Engineer: The binder covers a patch on the bacterial molybdopterin synthase sulfur carrier subunit where hydrophobic strand residues meet charged loops and the small side chains of the C-terminal end.

The target sequence is: MATIRIPSTMRTLTRNQADVVIPGATVREVLANLDASYPGIGSKLLDERGAVRRYVNVFLNEDDIRALSELDTPVQDSDRLTLIPAMAGG

The starting binder, an antibody Fv, is: VH: QVQLQQSGPRLVRPSQTLSLTCAISGDSISKTVVVWSWIRQSPSRGLEWLGRTYYRSVWLNDYAVSVKSRITVNPDTSRNQFTLQLNSVTPEDTALYYCARIKFSIENTDYYTFYWGQGTLVTVSS VL: QSALTQPASVSGSPGQSITISCTGTSSEIGDHDPVSWYQQHPDKAPKVLLYEVSNRPSGVSSRFSGSKSGNTASLTISGLQAEDQADYHCSSLDSNGLQVFGGGTKLTVL

The predicted pose of the binder on its target:
Amino acid sequence: MATIRIPSTMRTLTRNQADVVIPGATVREVLANLDASYPGIGSKLLDERGAVRRYVNVFLNEDDIRALSELDTPVQDSDRLTLIPAMAGG
Amino acid sequence: QVQLQQSGPRLVRPSQTLSLTCAISGDSISKTVVVWSWIRQSPSRGLEWLGRTYYRSVWLNDYAVSVKSRITVNPDTSRNQFTLQLNSVTPEDTALYYCARIKFSIENTDYYTFYWGQGTLVTVSS
Amino acid sequence: QSALTQPASVSGSPGQSITISCTGTSSEIGDHDPVSWYQQHPDKAPKVLLYEVSNRPSGVSSRFSGSKSGNTASLTISGLQAEDQADYHCSSLDSNGLQVFGGGTKLTVL
Repeated sequence: MATIRIPSTMRTLTRNQADVVIPGATVREVLANLDASYPGIGSKLLDERGAVRRYVNVFLNEDDIRALSELDTPVQDSDRLTLIPAMAGG
Repeated sequence: QVQLQQSGPRLVRPSQTLSLTCAISGDSISKTVVVWSWIRQSPSRGLEWLGRTYYRSVWLNDYAVSVKSRITVNPDTSRNQFTLQLNSVTPEDTALYYCARIKFSIENTDYYTFYWGQGTLVTVSS
Repeated sequence: QSALTQPASVSGSPGQSITISCTGTSSEIGDHDPVSWYQQHPDKAPKVLLYEVSNRPSGVSSRFSGSKSGNTASLTISGLQAEDQADYHCSSLDSNGLQVFGGGTKLTVL
């Protein structure tokens, strides 16, 4: 079980929860299980090929998964995933 | 607390390289939750994002397509600063250049902070 | 030209509400929420008002609000004040995740 921090712009999709606990052994599995629990959120996070959209950053603890193994990055029970909107600001 | 101080020449000749420096005080350039950007502004093109650098286990860069062939943004961790180099400048590169810092909180993703340098007007002319 | 379309100017009287539009493509605005808004007074650096469509950084007045519908994002300024007279810029990401700006809107307070 990993804790996922949901950005405020997506919280209506998670029943207004800022943090949700989702099972999975990899980032891929966690995000798939997140979408299964909260339908509609997966399309905000992944493109049609299953890659993380360019508009979203995914951090495992303090590390951007782009610098790890991306969606294949292992996830432990004490881990925290943070979904961060892409940097459109200045 | 955090301040961005810009420096560099204000006049550059066509075909030369424009080089600007943004020095950071009150924070470390190597923080993983920070993105360091260059933006310029001119009357004809308005605000124009040029590129960014940021640290995520390694240093990463993204550059605007319009300048990608001519631009380099480099961190300098020993001096706690980052630089813009724009090669082969023309008068079209005359603009007010800004450096900027965007920080987000992993603990509270609703809190962003934004810092801009004071701006450097660079004129490209003979 | 700019990648995002804004009106060149808008005007309003003190106390009124005004709205500034920012139109892009579905990849820039419609499908995702990377839109930010900046206020710029003469001879000053831009200051962020909103990010991620509607989020206000600490210290930004609640008179500034944001929304989007389809491929158009909107900045609304309620209770217009003389100091709101400035240039307003929208920004988003292009299809490659790179930042783009609108052409800017000059707000005149009558």

How do they fit together?

Analyst: Every structure and outcome here comes from computation, with nothing measured. H: and L: mark the binder's heavy and light chains, target residues have no prefix, and numbering runs sequentially along each chain.

In CDR-H3, H:Phe104 rests on Phe59 and Ile84, H:Ile106 lies against Glu62 and Thr82, and H:Asp110 forms a salt bridge with Arg11. H:Arg56 pairs with Asp64, while several light-chain residues gather around Tyr55. Each round modifies the current lead, and only mutations that improve on it carry forward.

Engineer: Is H:F114E expected to increase affinity for the target?

Analyst: No, a large decrease is expected. H:Phe114, in CDR-H3, has no consistent target contact in the starting design, yet with glutamate there the binder cannot be placed reliably. The contacts don't explain this, though the ring may support the loop's shape.

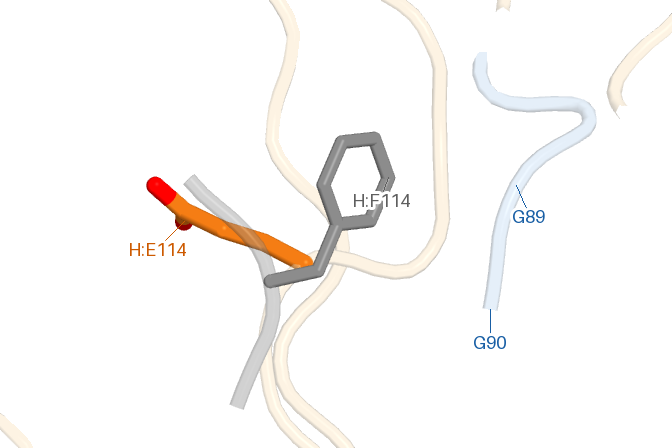
H:F114E overlaid on the earlier pose near Gly89 and Gly90, with the old side chain gray, the new one orange and target residues blue. These views use one predicted model apiece and draw its polar contacts as dashes; only those that persist from model to model count as bonds in the text.

Engineer: Suppose H:T109V is introduced. What happens to binding?

Analyst: It likely improves, making this the current lead. The CDR-H3 threonine only grazes Arg5, Arg11, Thr82 and Ile84, whereas valine settles against Arg5, Pro7 and Thr82. Its neighbour H:Asp110 also gains packing and a hydrogen bond to the backbone of Ser8. Exchanging a hydroxyl for a methyl keeps the compact, branched shape and probably suits this partly nonpolar surface better.

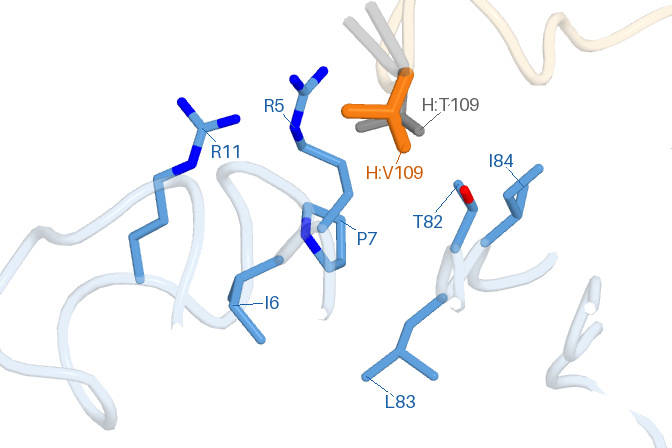
H:T109V with the target's Arg5, Pro7, Thr82 and Ile84.

Engineer: Does L:G97N make this a weaker binder?

Analyst: Yes, far weaker in the prediction. L:Gly97, in CDR-L3, just brushes Tyr55, and the asparagine variant has no dependable binding geometry. The loop may need glycine's backbone freedom, or lack room for a side chain.

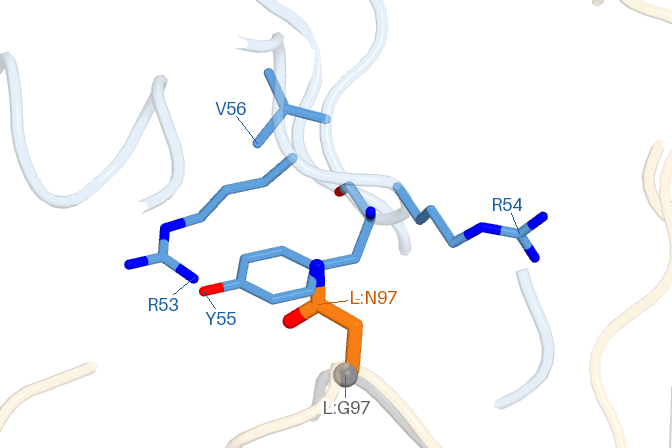
L:G97N overlaid on the earlier pose beside Arg54 and Tyr55.

Engineer: Does H:D110E weaken or strengthen the grip on the target?

Analyst: It weakens the modelled grip. Aspartate packs against Ser8, hydrogen-bonds to its backbone and side chain, and pairs with Arg11. Glutamate keeps only the salt bridge, and H:Val109 loses Arg5 and Thr82, although L:Asn55 picks up a bond to Ser8. The charge is unchanged, so the extra methylene probably spoils a close fit.

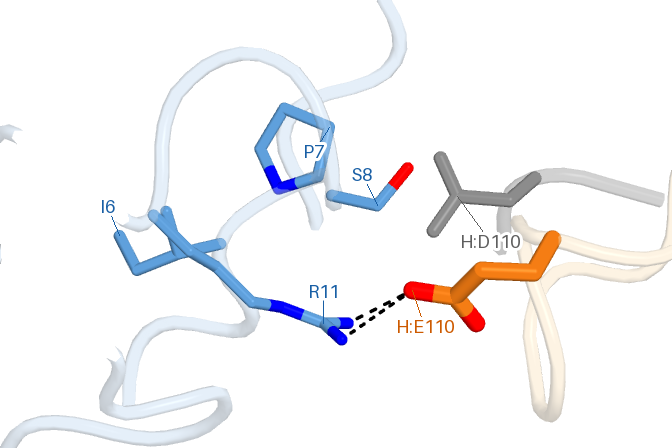
H:D110E with the target's Pro7, Ser8 and Arg11.

Engineer: Tell me if H:D110K compromises binding.

Analyst: Yes, predicted binding is severely compromised. No credible complex emerges. Lysine puts a long, positive side chain where aspartate holds Ser8 and Arg11, so repulsion from the arginine plausibly adds to the problem of length.

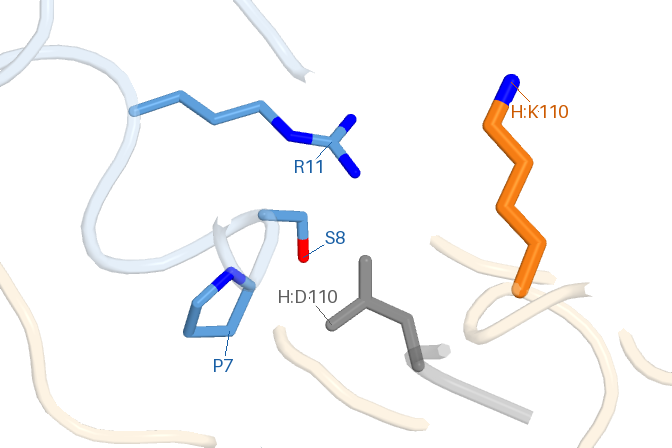
H:D110K beside the target's Ser8 and Arg11.

Engineer: Is H:S57D expected to raise affinity?

Analyst: No, a steep drop is expected. H:Ser57, in CDR-H2, hydrogen-bonds to the backbone of Arg66 and touches Ala67. With aspartate, the binder's placement becomes uncertain. Serine's hydroxyl can donate a hydrogen bond, which a carboxylate cannot, and a charge may be costly so close to the target's backbone.

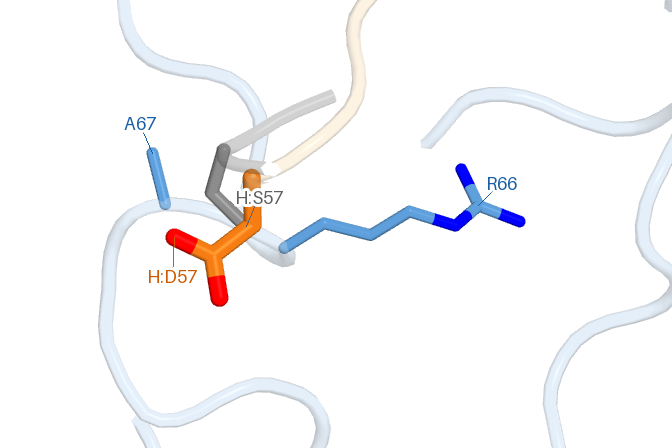
H:S57D with the target's Arg66 and Ala67.

Engineer: Suppose H:F104D goes in. What becomes of binding?

Analyst: It is predicted to weaken greatly. The phenylalanine covers Phe59 and Ile84, hydrophobic residues on the target's strands, and the variant finds no convincing position. Aspartate offers little nonpolar surface, and burying its charge there is probably unfavorable.

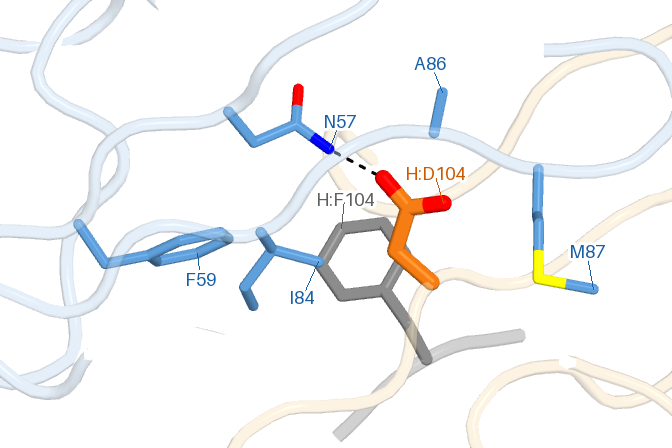
H:F104D facing the target's Phe59 and Ile84.

Engineer: Does L:E52T make the binder weaker?

Analyst: Yes, much weaker, as computed. L:Glu52, in CDR-L2, leans on Thr9, and with threonine the complex is no longer well defined. The shorter, branched side chain may fail to reach, but that modest contact doesn't explain so large an effect.

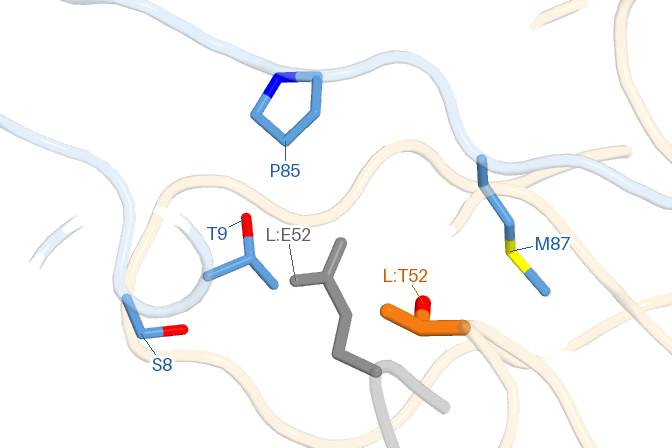
L:E52T near the target's Ser8, Thr9 and Pro85.

Engineer: Does H:F104T loosen or tighten the grip?

Analyst: It loosens the predicted grip drastically. Again there is no trustworthy arrangement once the ring on Phe59 and Ile84 is gone. Threonine is neutral, so aspartate's charge cannot be the whole story. Both results suggest a need for a large hydrophobic side chain.

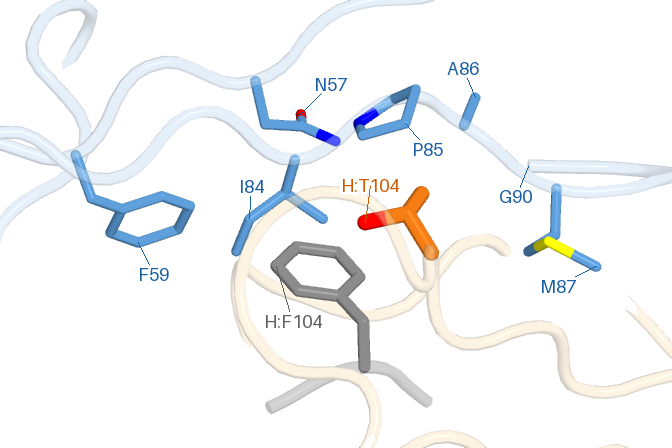
H:F104T overlaid on the earlier pose by Phe59 and Ile84.

Engineer: Tell me whether H:E107R harms binding.

Analyst: Yes, binding is expected to suffer. This CDR-H3 glutamate sits near the like-charged Glu62, and arginine replaces that repulsion with packing and a salt bridge. However, H:Val109 loses Pro7 and Thr82, and H:Asp110 loses its bond to the Ser8 backbone. The new pair seems to cost more along the loop than it gains locally.

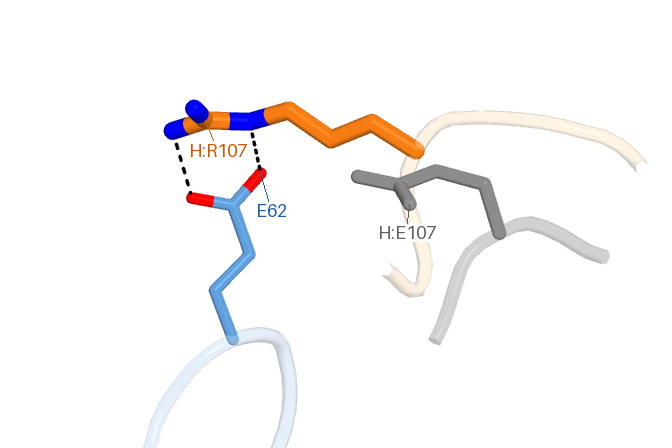
H:E107R beside the target's Glu62.

Engineer: Is H:Y54D + H:V109Y expected to increase affinity?

Analyst: No, a decrease is expected. H:Tyr54, in CDR-H2, only skims Arg54, while H:Val109 rests on Arg5, Pro7 and Thr82. Neither replacement keeps a stable contact, and the salt bridge from H:Arg56 to Asp64 disappears. Tyrosine may be too bulky for the valine's site, but the two mutations cannot be judged separately.

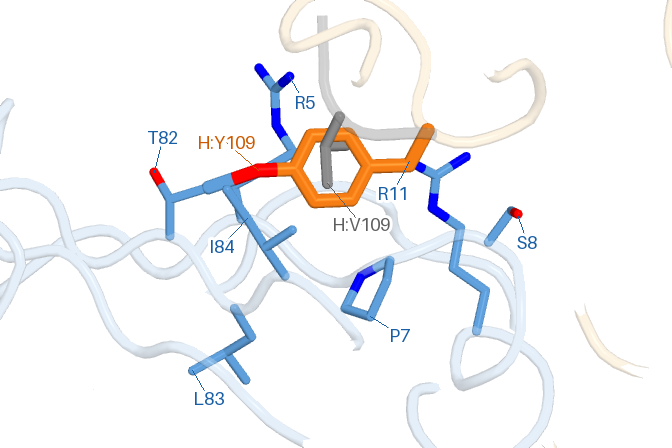
H:V109Y with the target's Arg5, Pro7 and Thr82.

Engineer: Suppose the binder takes H:I102V + H:E107R. How does binding respond?

Analyst: It likely weakens sharply. In the current lead, H:Ile102 of CDR-H3 lightly touches Met87 and Ala88, and H:Glu107 lies near Glu62. The double mutant has no reliable placement. It fares worse than H:E107R alone, suggesting that isoleucine's extra carbon matters, at least alongside that arginine.

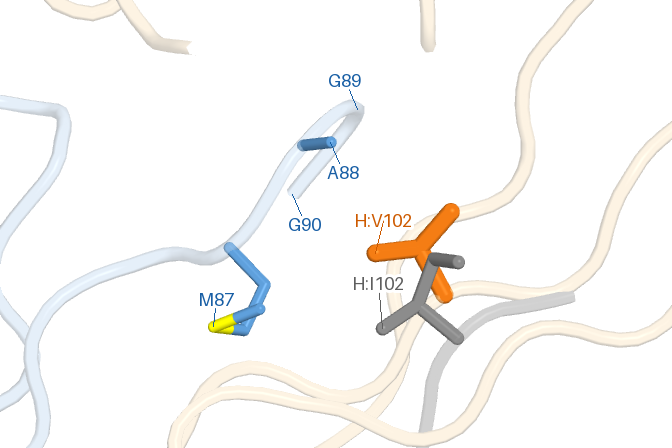
H:I102V overlaid on the earlier pose near Met87 and Ala88.

Engineer: Does H:V33T + L:P34L make a weaker binder?

Analyst: No, a stronger one is predicted, and both mutations enter the current lead. In CDR-L1, proline makes no lasting contact, whereas leucine reaches Tyr55 and Pro85. In CDR-H1, threonine gives up valine's faint touch on Phe59. Elsewhere, H:Tyr54 gains a hydrogen bond to Arg66 and L:Leu93 meets Tyr55, while H:Ser57 loses its packing on Ala67. The new leucine's hydrophobic contact is a plausible contributor, though neither mutation is isolated.

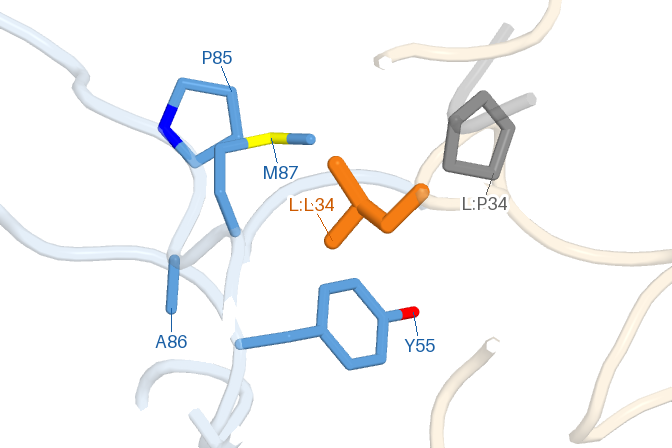
L:P34L with the target's Tyr55 and Pro85.

Engineer: Does H:R52E + H:D110N weaken or strengthen the hold?

Analyst: It greatly weakens the computed hold. H:Arg52, in CDR-H2, lies against Gly89 and Gly90 and bonds to the Gly89 backbone, while H:Asp110 engages Pro7, Ser8 and Arg11. The variant yields no clear binding mode. Glutamate cannot donate arginine's hydrogen bonds, and asparagine cannot form a salt bridge, so either or both could be responsible.

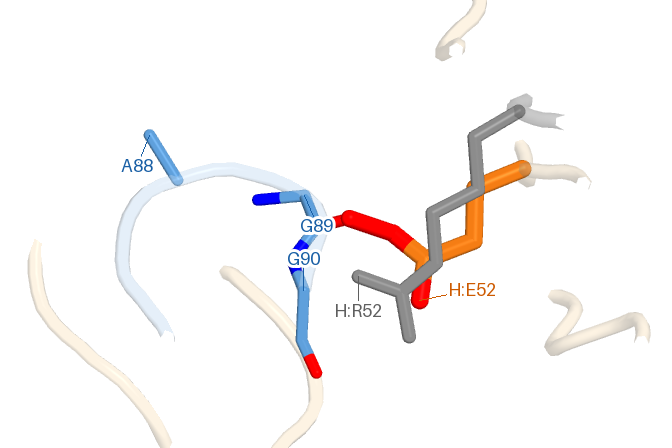
H:R52E near the target's Ala88, Gly89 and Gly90.

Engineer: Tell me if H:I106L compromises binding.

Analyst: It doesn't; predicted binding strengthens, and this becomes the current lead. Leucine keeps isoleucine's backbone hydrogen bond to Arg5 and its packing against Phe59, Glu62 and Thr82, then adds Ile84. H:Val109 reaches Ile84 too. Moving the branch one carbon outward apparently fits the same hydrophobic volume better onto these strands.

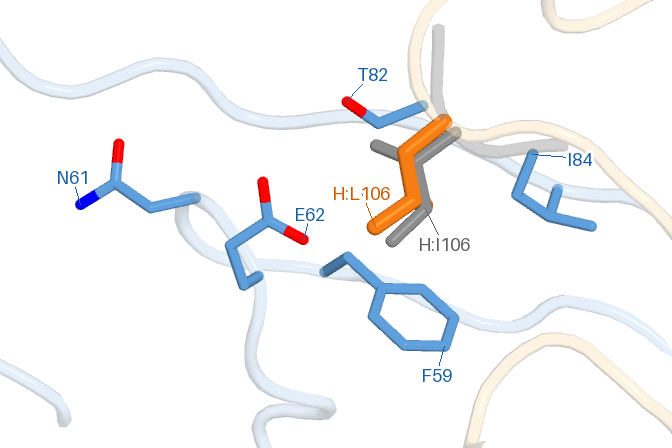
H:I106L with the target's Phe59, Glu62, Thr82 and Ile84.

Engineer: Is L:L34Y expected to increase affinity?

Analyst: Yes, an increase is expected, so tyrosine joins the current lead. It contacts Tyr55 and Pro85 just as leucine does, but an aromatic ring may match those two rings better. H:Val35 also gains Ala88 and Gly89, and H:Arg52 bonds to the Ala86 backbone. Against that, H:Val109 leaves Ile84, H:Tyr112 loses its bond to Pro85, and L:Gln99 leaves Ala88. The benefit may therefore involve a wider adjustment.

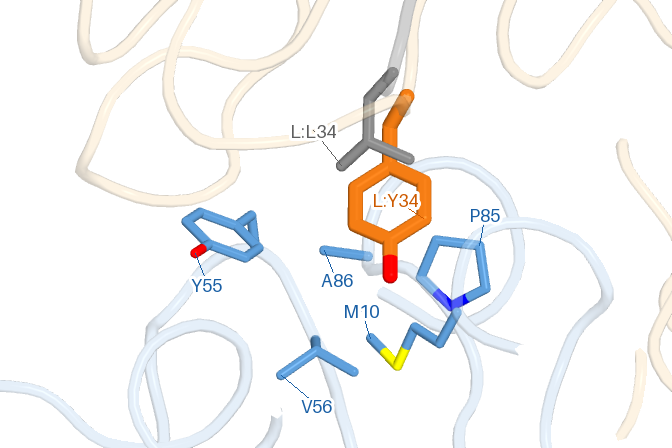
L:L34Y beside the target's Tyr55 and Pro85.

Engineer: Suppose L:H32F is introduced. What happens to binding?

Analyst: It is expected to weaken. The CDR-L1 histidine sits against Tyr55, and phenylalanine keeps that contact while adding Lys44. H:Asp62 gains a salt bridge with Arg54, but H:Arg52 ends up near that same positive residue and loses its bond to Ala86. H:Val35 also loses Ala88 and Gly89. These changes across the interface probably outweigh the added packing.

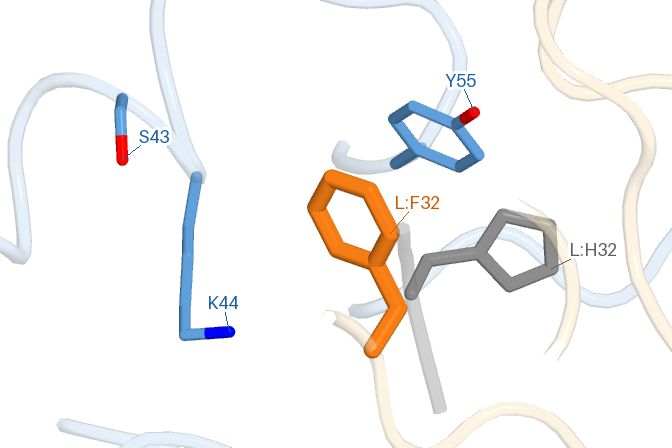
L:H32F with the target's Lys44 and Tyr55.

Engineer: Does H:R56M make this a weaker binder?

Analyst: Yes, far weaker by prediction. This CDR-H2 arginine rests on Phe59 and Asp64, forms a salt bridge with Asp64 and bonds to the Gly89 backbone, despite lying near the positive Arg66. Methionine touches Asp64, Arg66 and Met87 but makes neither polar interaction, and contacts around the target's C-terminal end rearrange. Nonpolar packing seems a poor substitute for arginine's charge and hydrogen bonding.

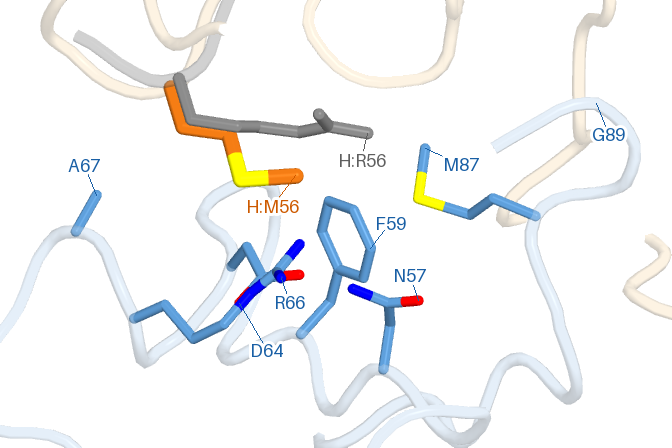
H:R56M among the target's Phe59, Asp64, Arg66 and Met87.

Engineer: Which design ranks highest overall?

Analyst: The one carrying H:V33T + H:I106L + H:T109V + L:P34Y relative to the start. It is predicted to bind far better, with a confidently modelled interface.

Its sequence is: VH: QVQLQQSGPRLVRPSQTLSLTCAISGDSISKTTVVWSWIRQSPSRGLEWLGRTYYRSVWLNDYAVSVKSRITVNPDTSRNQFTLQLNSVTPEDTALYYCARIKFSLENVDYYTFYWGQGTLVTVSS VL: QSALTQPASVSGSPGQSITISCTGTSSEIGDHDYVSWYQQHPDKAPKVLLYEVSNRPSGVSSRFSGSKSGNTASLTISGLQAEDQADYHCSSLDSNGLQVFGGGTKLTVL

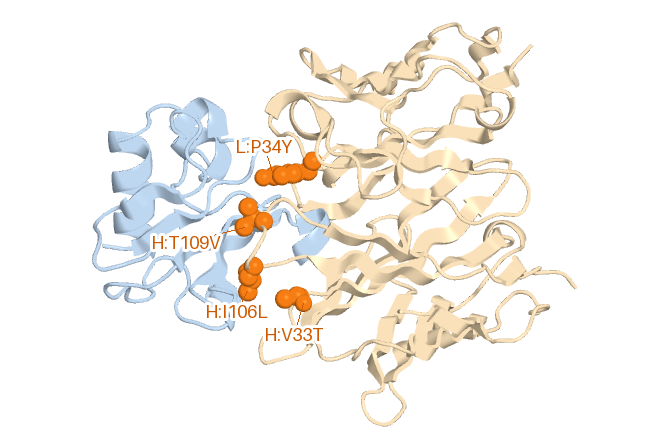
The whole final complex, with the target pale blue, the binder pale orange and side chains that differ from the start as orange spheres.

Engineer: What does this target want from a binder?

Analyst: The predictions favor well-fitted hydrophobic side chains over its strands: a large ring at H:104 on Phe59 and Ile84, leucine at H:106 beside it, and compact valine at H:109 against Arg5, Pro7 and Thr82. Over Tyr55 and Pro85, they favor tyrosine at L:34.

Around that core, they favor specific polar partners: short, negative H:Asp110 for Ser8 and Arg11, positive H:Arg56 for Asp64, and small, neutral H:Ser57 near Arg66. H:Arg52 and H:Ile102 contact the C-terminal end, though the evidence for keeping them comes from paired mutations.

They disfavor small polar replacements for H:Phe104 and longer or positive ones for H:Asp110. They also argue for keeping L:Gly97, L:Glu52 and H:Phe114, which meets Met87 in the final design, despite their sparse contacts. And they argue against adding a local contact, as H:E107R and L:H32F do, when it comes at the expense of packing and hydrogen bonds elsewhere.